# Tuning an antibody against a NifX-family protein

The target is a NifX-family protein from Bacillota, predicted to bind an Fe-Mo cluster, and the sequence used may be just one domain of it. The site spans a strand around R84–E87, neighboring helices carrying K72 and Q102, and the tail around I104–V108.

Target sequence: MRVGFASTDGIVINEHFGHAKYWEIYDIGTELSLVETRMVRAGCNCHDPSLFEEMLNVLSDCKALFVSKIGKEAAQFVAQKGIRIFEAAGDIEEIGRVIIEQEILDEVT

Starting antibody Fv: VH: QVQLVQSGAEVKKPGASVKVSCKASGYTFKFHYINWVRQAPGQGLEWMGLIDVGFEITNYAQKLQGRVTMTTDTSTSTAYMELRSLRSDDTAVYYCARGNLYTLGAYWGQGTLVTVSS VL: DIQMTQSPSSLSASVGDRVTITCKASQNINSYLGWYQQKPGKAPKRLIYSASKLSSGVPSRFSGSGSGTEFTLTISNLQPEDFATYYCQQSYSYPYTFGQGTKLEIK

Here is the predicted structure of the unmutated complex.
């Protein structure tokens, strides 16, 4: 299962969906494994549907995304593309443990 | 220990409303979905809808659209299902279940009997 | 809406038997299928998710198979506690739908 975390420092989830330029890409199984950092062209306008489409194309292999903030309409748009979106803050490692322990992404995939 | 504890049985007249509560514990409430499922006496299971707790994004069965409202209170880890304009064929046991996008859920509340009679 | 059709509607078997219950979807649901057991007066219990994955704490005599439109629940070495009604349920698209149920009676 592949997951993206919006982060400016690679340690904490700290970016709004519409402003997130850097994404920490992890594979989740029995543990959390870093794959790479990806860069997307992020604008300061989280209402632009064409920007959402471009970002989601870069992140298309991710089944879930974690951001510090996203508007409800944008969250619905992401969900309609088959990607689960979460608002979370804090350490990527701590959130990763919650994902595994609570089977949040445990799944049909 | 994941638990879902529902409010008690209710008796209602046609045209009234009912609001069933489902208090969750033992997990991160906002990261999961809550499904609502009902079962009329002697009949099968009927999915009513779900709520993405973190965003309060809902999806209702079309036959219930306009009569049902699903909400949450994250400060008390409680989900609510309100069914309005009750009819006698709304008599059923109402269940909440913790799910995700892909599965309805392994954890169920104990059920709430709602009886609608004149 | 995706219709889920179970067969048989009811079934009688003896302790130790192997039984199968079939569920057909009206369109492709990939593997987005669950199996639920319900005893009188109790909430449903999930047995199988993702068509074939056994839920935690469920005995290994329960197994699921299939994909697409046709699915099977198999109970091997039937036990007295397996007397219940069984439902399949698709989670491929809204509205989520259940089969009509299969009542399993122990002889």
């Amino acid at each position: 299962m592949r997951v993206g975390f919006a982060s400016t420092d690679g340690i904490v989830i700290n970016e709004h969906f519409g402003h997130a330029k850097y994404w920490e890409i992890y594979d989740i199984g029995t543990e959390l494994s870093l794959v790479e950092t990806r860069m997307v062209r992020a604008g300061c306008n989280c209402h632009d549907p064409s920007l959402f489409e471009e970002m989601l194309n870069v992140l298309s292999d991710c089944k879930a995304l974690f951001v510090s903030k996203i508007g409800k309409e944008a969250a619905q748009f992401v969900a309609q593309k088959g990607i689960r979106i979460f608002e979370a803050a804090g350490d990527i490692e701590e959130i990763g443990r919650v994902i595994i322990e609570q089977e949040i992404l445990d799944e049909v995939t | 220990q994941v638990q879902l504890v529902q409010s008690g049985a209710e008796v209602k007249k046609p045209g009234a409303s009912v609001k069933v509560s489902c208090k969750a514990s033992g997990y991160t409430f906002k990261f999961h979905y809550i499904n609502w499922v009902r079962q009329a006496p002697g009949q099968g299971l009927e999915w009513m809808g779900l709520i993405d707790v973190g965003f309060e994004i809902t999806n209702y069965a079309q036959k219930l659209q306009g009569r049902v409202t699903m909400t949450t209170d994250t400060s008390t880890s409680t989900a609510y299902m309100e069914l309005r304009s009750l009819r006698s064929d709304d008599t059923a046991v109402y269940y909440c279940a913790r799910g995700n996008l892909y599965t309805l859920g392994a954890y169920w509340g104990q059920g709430t009997l709602v009886t609608v009679s004149s | 809406d995706i219709q889920m059709t179970q067969s048989p509607s009811s079934l009688s078997a003896s302790v130790g038997d192997r039984v199968t219950i079939t569920c057909k979807a009206s369109q492709n649901i990939n593997s987005y299928l669950g199996w639920y057991q319900q005893k009188p007066g109790k909430a449903p219990k999930r047995l199988i998710y993702s068509a074939s994955k056994l839920s935690s704490g469920v005995p290994s005599r329960f197994s699921g198979s299939g994909s697409g439109t046709e699915f099977t629940l198999t109970i091997s070495n039937l036990q007295p506690e397996d007397f219940a009604t069984y439902y399949c349920q698709q989670s491929y698209s809204y509205p989520y739908t259940f089969g009509q149920g299969t009542k399993l009676e122990i002889k």

H: and L: mark the antibody's heavy and light chains, and unprefixed residues belong to the target. Numbering runs sequentially along each chain. All structures and mutation effects here are computed predictions, not measurements. Each candidate is built on, and compared with, the best design so far, called the incumbent.

## 1. H:T28→A and H:Y33→K

In CDR-H1, H:T28 hydrogen-bonds to Q102 through its side chain and backbone, while H:Y33 lies against R84.

The pair is predicted to destabilize the complex, and no reliable pose emerges. Alanine has no hydroxyl to offer Q102, and lysine brings a positive charge toward R84, so either could be responsible.

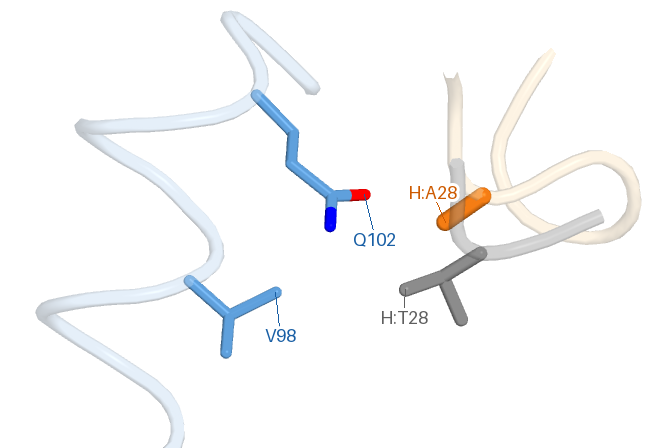
H:T28→A beside V98 and Q102, with the old side chain in gray, the new one in orange and target residues in blue. Dashes in these pictures mark polar contacts in a single prediction; the discussion ignores those that don't recur across predictions.

## 2. H:Y27→N, H:R98→K, L:Y32→L and L:S50→G

H:Y27 and H:R98 graze Q102. L:Y32 rests on V108, and L:S50 brushes E107 and V108.

Together, these mutations are predicted to destabilize the complex. The binding geometry is uncertain, though less cover for V108 is one possible cost.

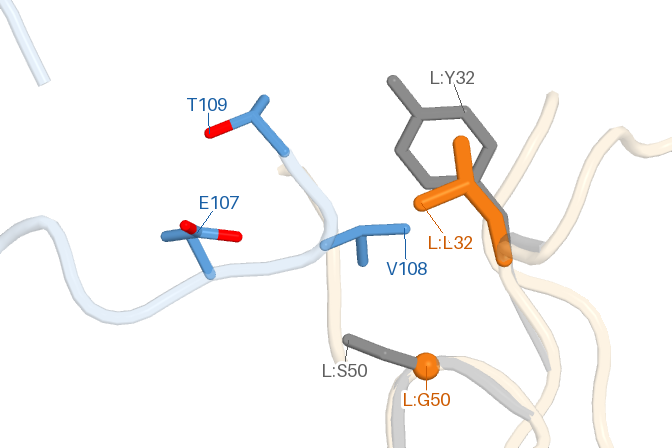
L:Y32→L and L:S50→G overlaid on the incumbent's pose, near E107, V108 and T109.

## 3. H:F31→M

H:F31 sits among F86, A88, V98 and I104, and its backbone hydrogen-bonds to R84.

This single change is predicted to destabilize the complex, leaving no trustworthy pose. Flexible methionine probably fills this hydrophobic patch less well than a flat, rigid ring.

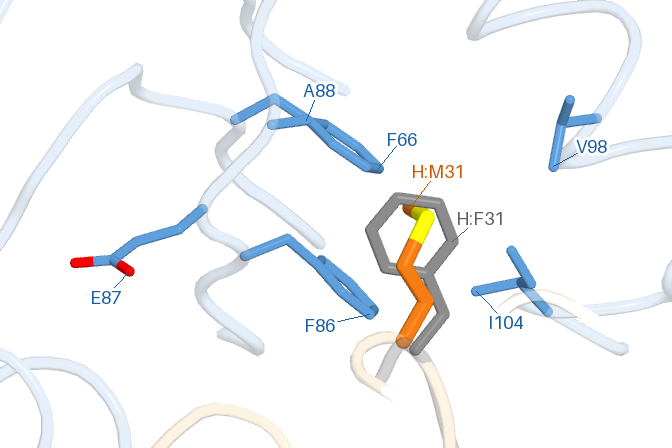
H:F31→M with F66, F86, A88, V98 and I104.

## 4. H:I57→T and L:Y32→G

H:I57, in CDR-H2, leans on K72 and Q76, while L:Y32 covers V108.

The prediction is a less stable complex, with the antibody's placement unresolved. Both mutations remove nonpolar surface, a plausible cause that cannot be assigned to either alone.

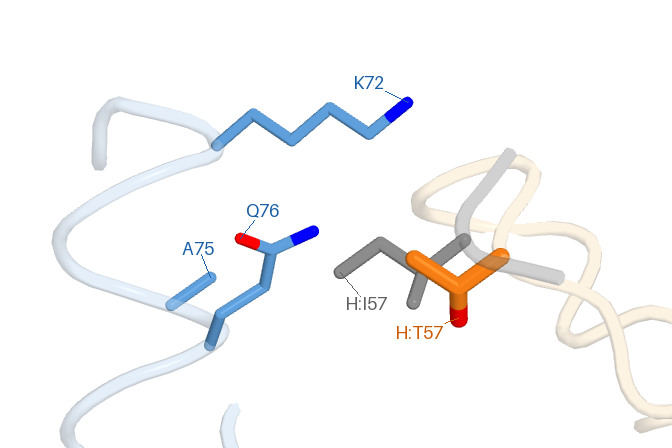
H:I57→T beside K72, A75 and Q76.

## 5. H:T28→Y, H:D52→R, L:Y32→L and L:Y49→S

H:T28 bonds to Q102 and L:Y32 meets V108. H:D52 has no consistent target contact, and the framework residue L:Y49 skims D106.

The combination is predicted to destabilize the complex and yields no dependable pose. A bulky ring beside Q102 and a charge reversal in CDR-H2 are both suspects.

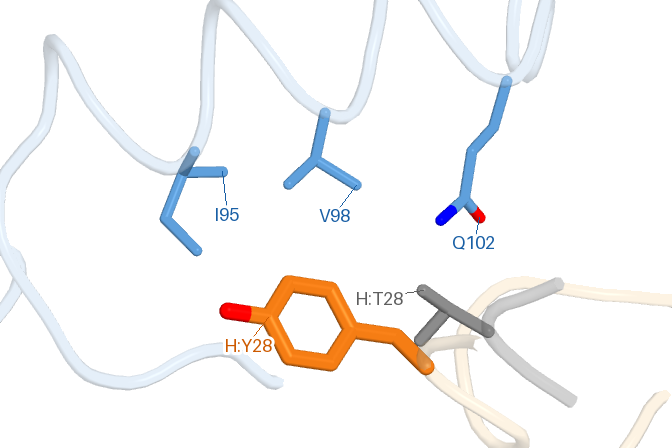
H:T28→Y near I95, V98 and Q102.

## 6. H:Y27→P and H:F55→M

H:Y27 only brushes Q102, whereas H:F55 spreads across I70, A75, I85, F86 and E87.

Destabilization is predicted, with no clear docking arrangement. Proline may distort CDR-H1, or methionine may fit poorly where the ring sat.

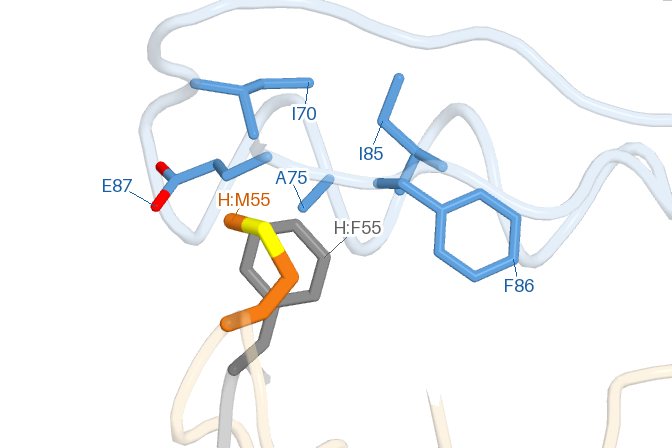
H:F55→M with I70, A75, I85, F86 and E87.

## 7. H:D52→L and L:Y49→E

H:D52 lacks a steady partner on the target, and L:Y49 makes glancing contact with D106.

These mutations are predicted to destabilize the complex, so the starting design remains the incumbent. The pose is too uncertain to explain why, although glutamate near D106 could be repelled.

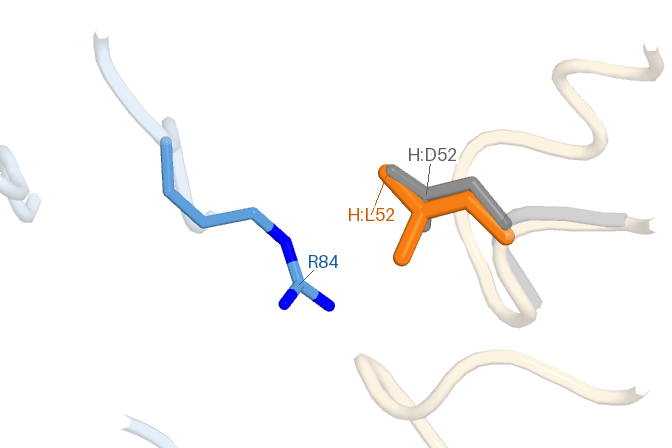
H:D52→L overlaid on the incumbent's pose, near R84.

## 8. H:H32→F and L:S55→D

H:H32 hydrogen-bonds to Q102. L:S55, in CDR-L2, makes no lasting contact with the target.

The pair is predicted to stabilize the complex greatly and becomes the incumbent. H:F32 now rests on I104, while L:D55 lies near the like-charged E107. CDR-H3 gains contacts too: H:N100 hydrogen-bonds to R84 and the I104 backbone, and H:L101 meets G82. Meanwhile H:F31 loses V98, H:F55 loses F86, and H:Y102 leaves E107.

Hydrophobic contact with I104 seems a likelier benefit than an acid beside E107, but neither mutation is tested alone.

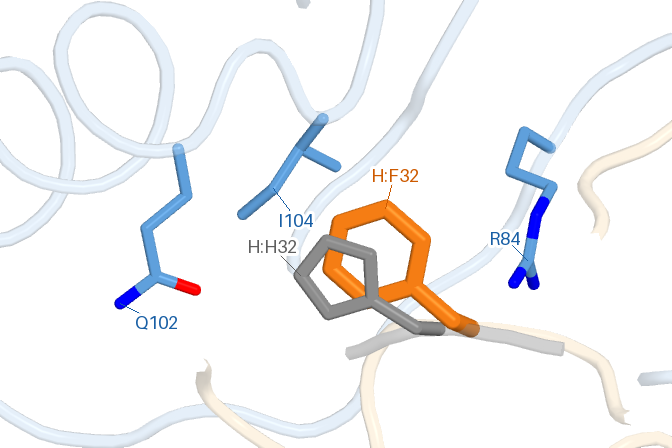
H:H32→F with R84, Q102 and I104.

## 9. H:F55→Y

In the incumbent, H:F55 contacts I70, A75, I85 and E87.

Adding a hydroxyl is predicted to destabilize the complex severely, and no credible pose remains. This mostly nonpolar spot may have neither room nor a hydrogen-bond partner for it.

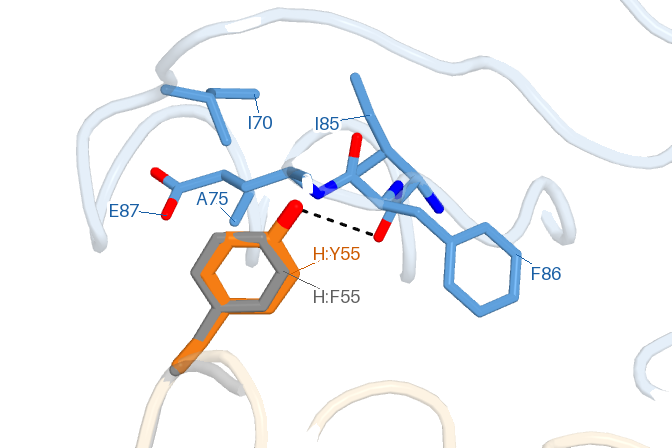
H:F55→Y among I70, A75, I85, F86 and E87.

## 10. H:E56→G

H:E56 hydrogen-bonds to K72 through its backbone.

Predicted stability is essentially unchanged, and the incumbent stays. Glycine only grazes K72, suggesting that neither that bond nor the acidic side chain contributes much.

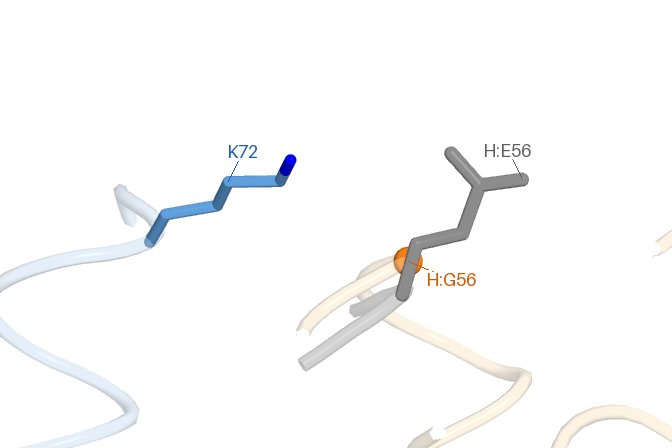
H:E56→G beside K72.

## 11. H:F31→W, H:I57→V, H:L101→K and H:T103→I

H:F31 contacts F86 and I104 and bonds to R84, while H:I57 lies along K72 and Q76. In CDR-H3, H:L101 rests against G82 and R84, and H:T103 hydrogen-bonds to E107.

This set is predicted to destabilize the complex sharply, with no settled pose. Lysine could repel R84 and isoleucine cannot keep the side-chain bond to E107, but the effects are not separable.

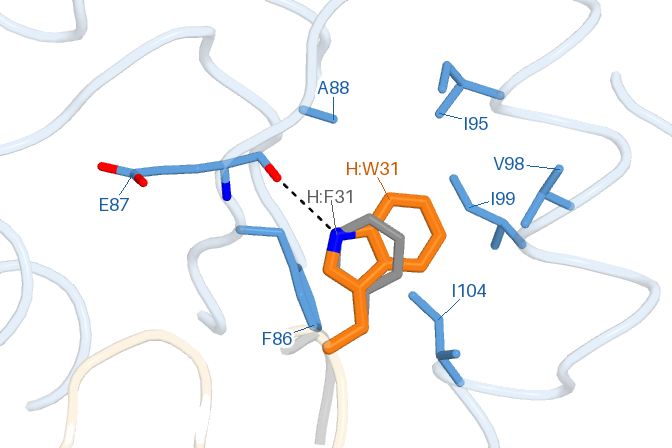
H:F31→W with F86, A88, I95, V98, I99 and I104.

## 12. H:F55→L

The ring of H:F55 lies against I70, A75, I85 and E87.

Leucine is predicted to stabilize the complex and is carried forward. It retains close contact only with E87. Elsewhere, H:F31 regains V98, and H:K30 loses a hydrogen bond to the E87 backbone.

The contacts alone do not explain the gain. A compact, branched side chain may let the neighboring loops settle, which would also fit the tyrosine result and, less directly, the methionine one.

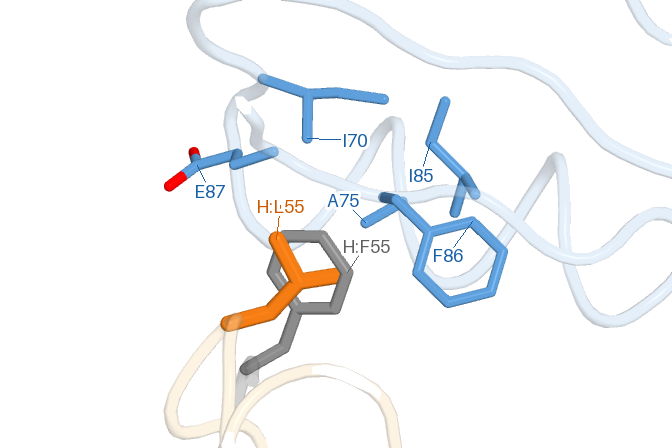
H:F55→L with I70, A75, I85, F86 and E87.

## 13. L:I29→V

L:I29, in CDR-L1, has no regular contact with the target.

The complex is predicted to be about as stable as before, so the mutation is not kept. Valine also stays clear of the target, which likely explains the indifference.

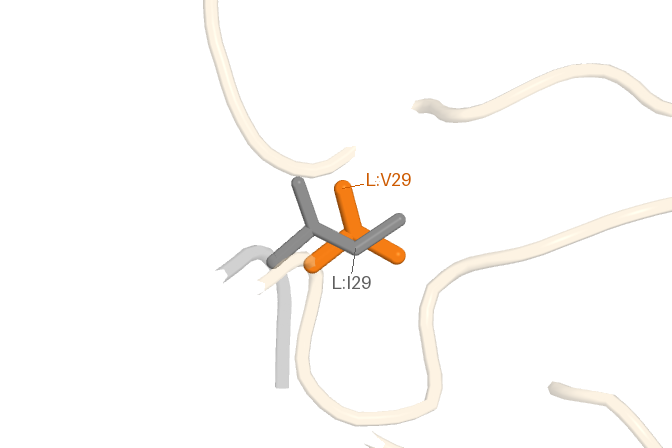
L:I29→V, with no target residue close enough to draw.

## 14. H:K30→R, H:F31→L, H:Y33→H and H:Y102→R

H:K30 skims E87 and A88, and H:F31 fills the patch formed by F86, A88, V98 and I104. H:Y33 rests on R84, and H:Y102 on G82.

The candidate is predicted to destabilize the complex and is dropped. H:L31 keeps the R84 backbone bond, F86 and I104, but trades A88 and V98 for Q102. H:H33 only grazes R84, as H:R30 does E87 and H:R102 does Q80 and G82. H:L101 gains A79, while H:E56 loses its bond to K72. Thinner packing at H:31 and H:33 is a plausible cause.

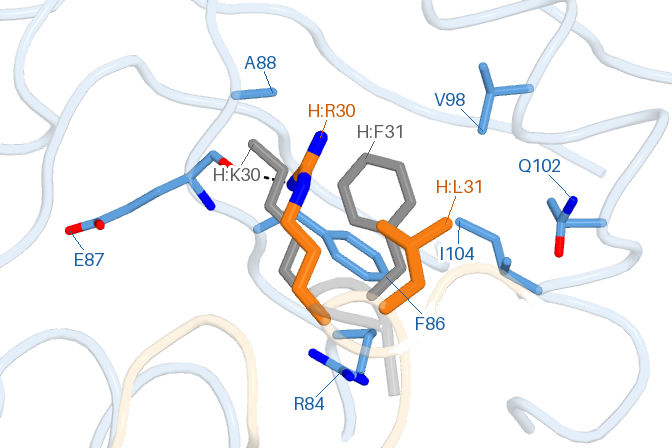
H:F31→L and H:K30→R near R84, F86, E87, A88, V98, Q102 and I104.

## 15. H:T28→S, H:F31→W, H:E56→G and H:Y102→N

H:T28 bonds to Q102, H:F31 occupies its hydrophobic patch, H:E56 bonds to K72, and H:Y102 lies on G82.

These mutations are predicted to stabilize the complex, giving a new incumbent. H:S28 keeps the backbone bond to Q102 and rests against it. H:W31 preserves the R84 bond and covers F86, A88, V98 and I104. H:G56 disengages, and H:N102 just brushes G82. H:L55 picks up I70 and H:L101 gains A79, while H:I57 loses Q76 and H:T103 sits less snugly on E107.

The larger ring may fill the patch better, though no mutation can be credited alone. Its presence here suggests that candidate 11 suffered from its other changes.

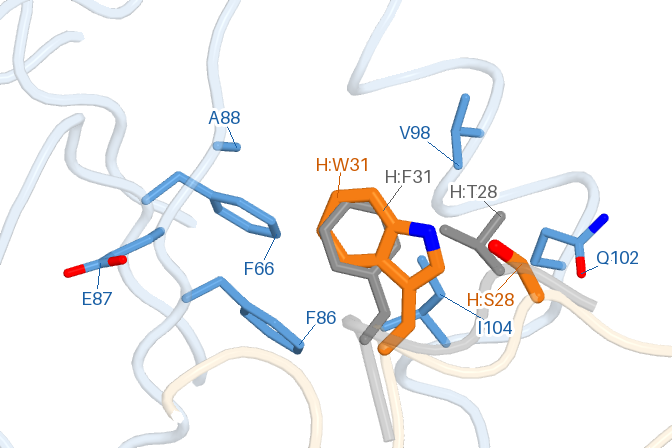
H:F31→W and H:T28→S with F66, F86, A88, V98, Q102 and I104.

## What this target wants

Candidate 15 is the best design, with a confidently modelled interface and a complex predicted to be far more stable than the starting one. It carries H:T28→S, H:F31→W, H:H32→F, H:F55→L, H:E56→G, H:Y102→N and L:S55→D.

Final sequence: VH: QVQLVQSGAEVKKPGASVKVSCKASGYSFKWFYINWVRQAPGQGLEWMGLIDVGLGITNYAQKLQGRVTMTTDTSTSTAYMELRSLRSDDTAVYYCARGNLNTLGAYWGQGTLVTVSS VL: DIQMTQSPSSLSASVGDRVTITCKASQNINSYLGWYQQKPGKAPKRLIYSASKLDSGVPSRFSGSGSGTEFTLTISNLQPEDFATYYCQQSYSYPYTFGQGTKLEIK

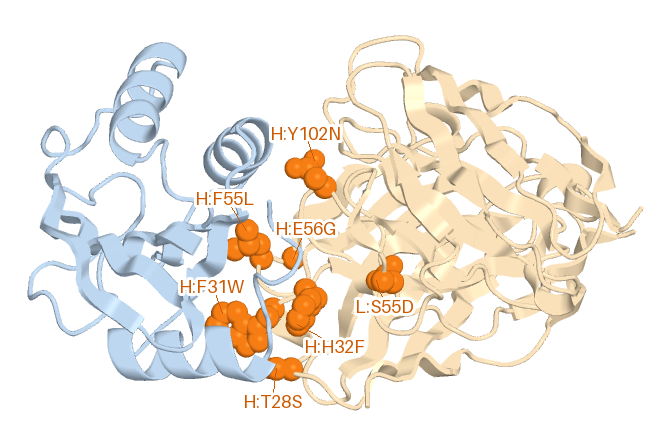
The final complex, with the target in pale blue, the antibody in pale orange and side chains that differ from the start as orange spheres.

The predictions favor an aromatic CDR-H1: a large ring at H:31 over F86, A88, V98 and I104, phenylalanine at H:32 against I104, and tyrosine at H:33 on R84. A small hydroxyl-bearing residue at H:28 accompanies the backbone bond to Q102. Branched hydrophobic residues suit H:55 beside I70 and E87, H:57 along K72, and H:101 across A79 and G82–R84.

Polar contacts in the final model center on R84, which forms a salt bridge with H:D52 and a hydrogen bond with H:N100, and on E107, which pairs with H:T103 and L:R46. H:56 and L:29 appear tolerant of the changes tried, and the value of L:D55 remains uncertain.

The predictions argue most directly against methionine at H:31 and tyrosine at H:55. Combined mutations also suggest avoiding positive charge near R84, removal of the H:D52 acid, and smaller side chains at L:32.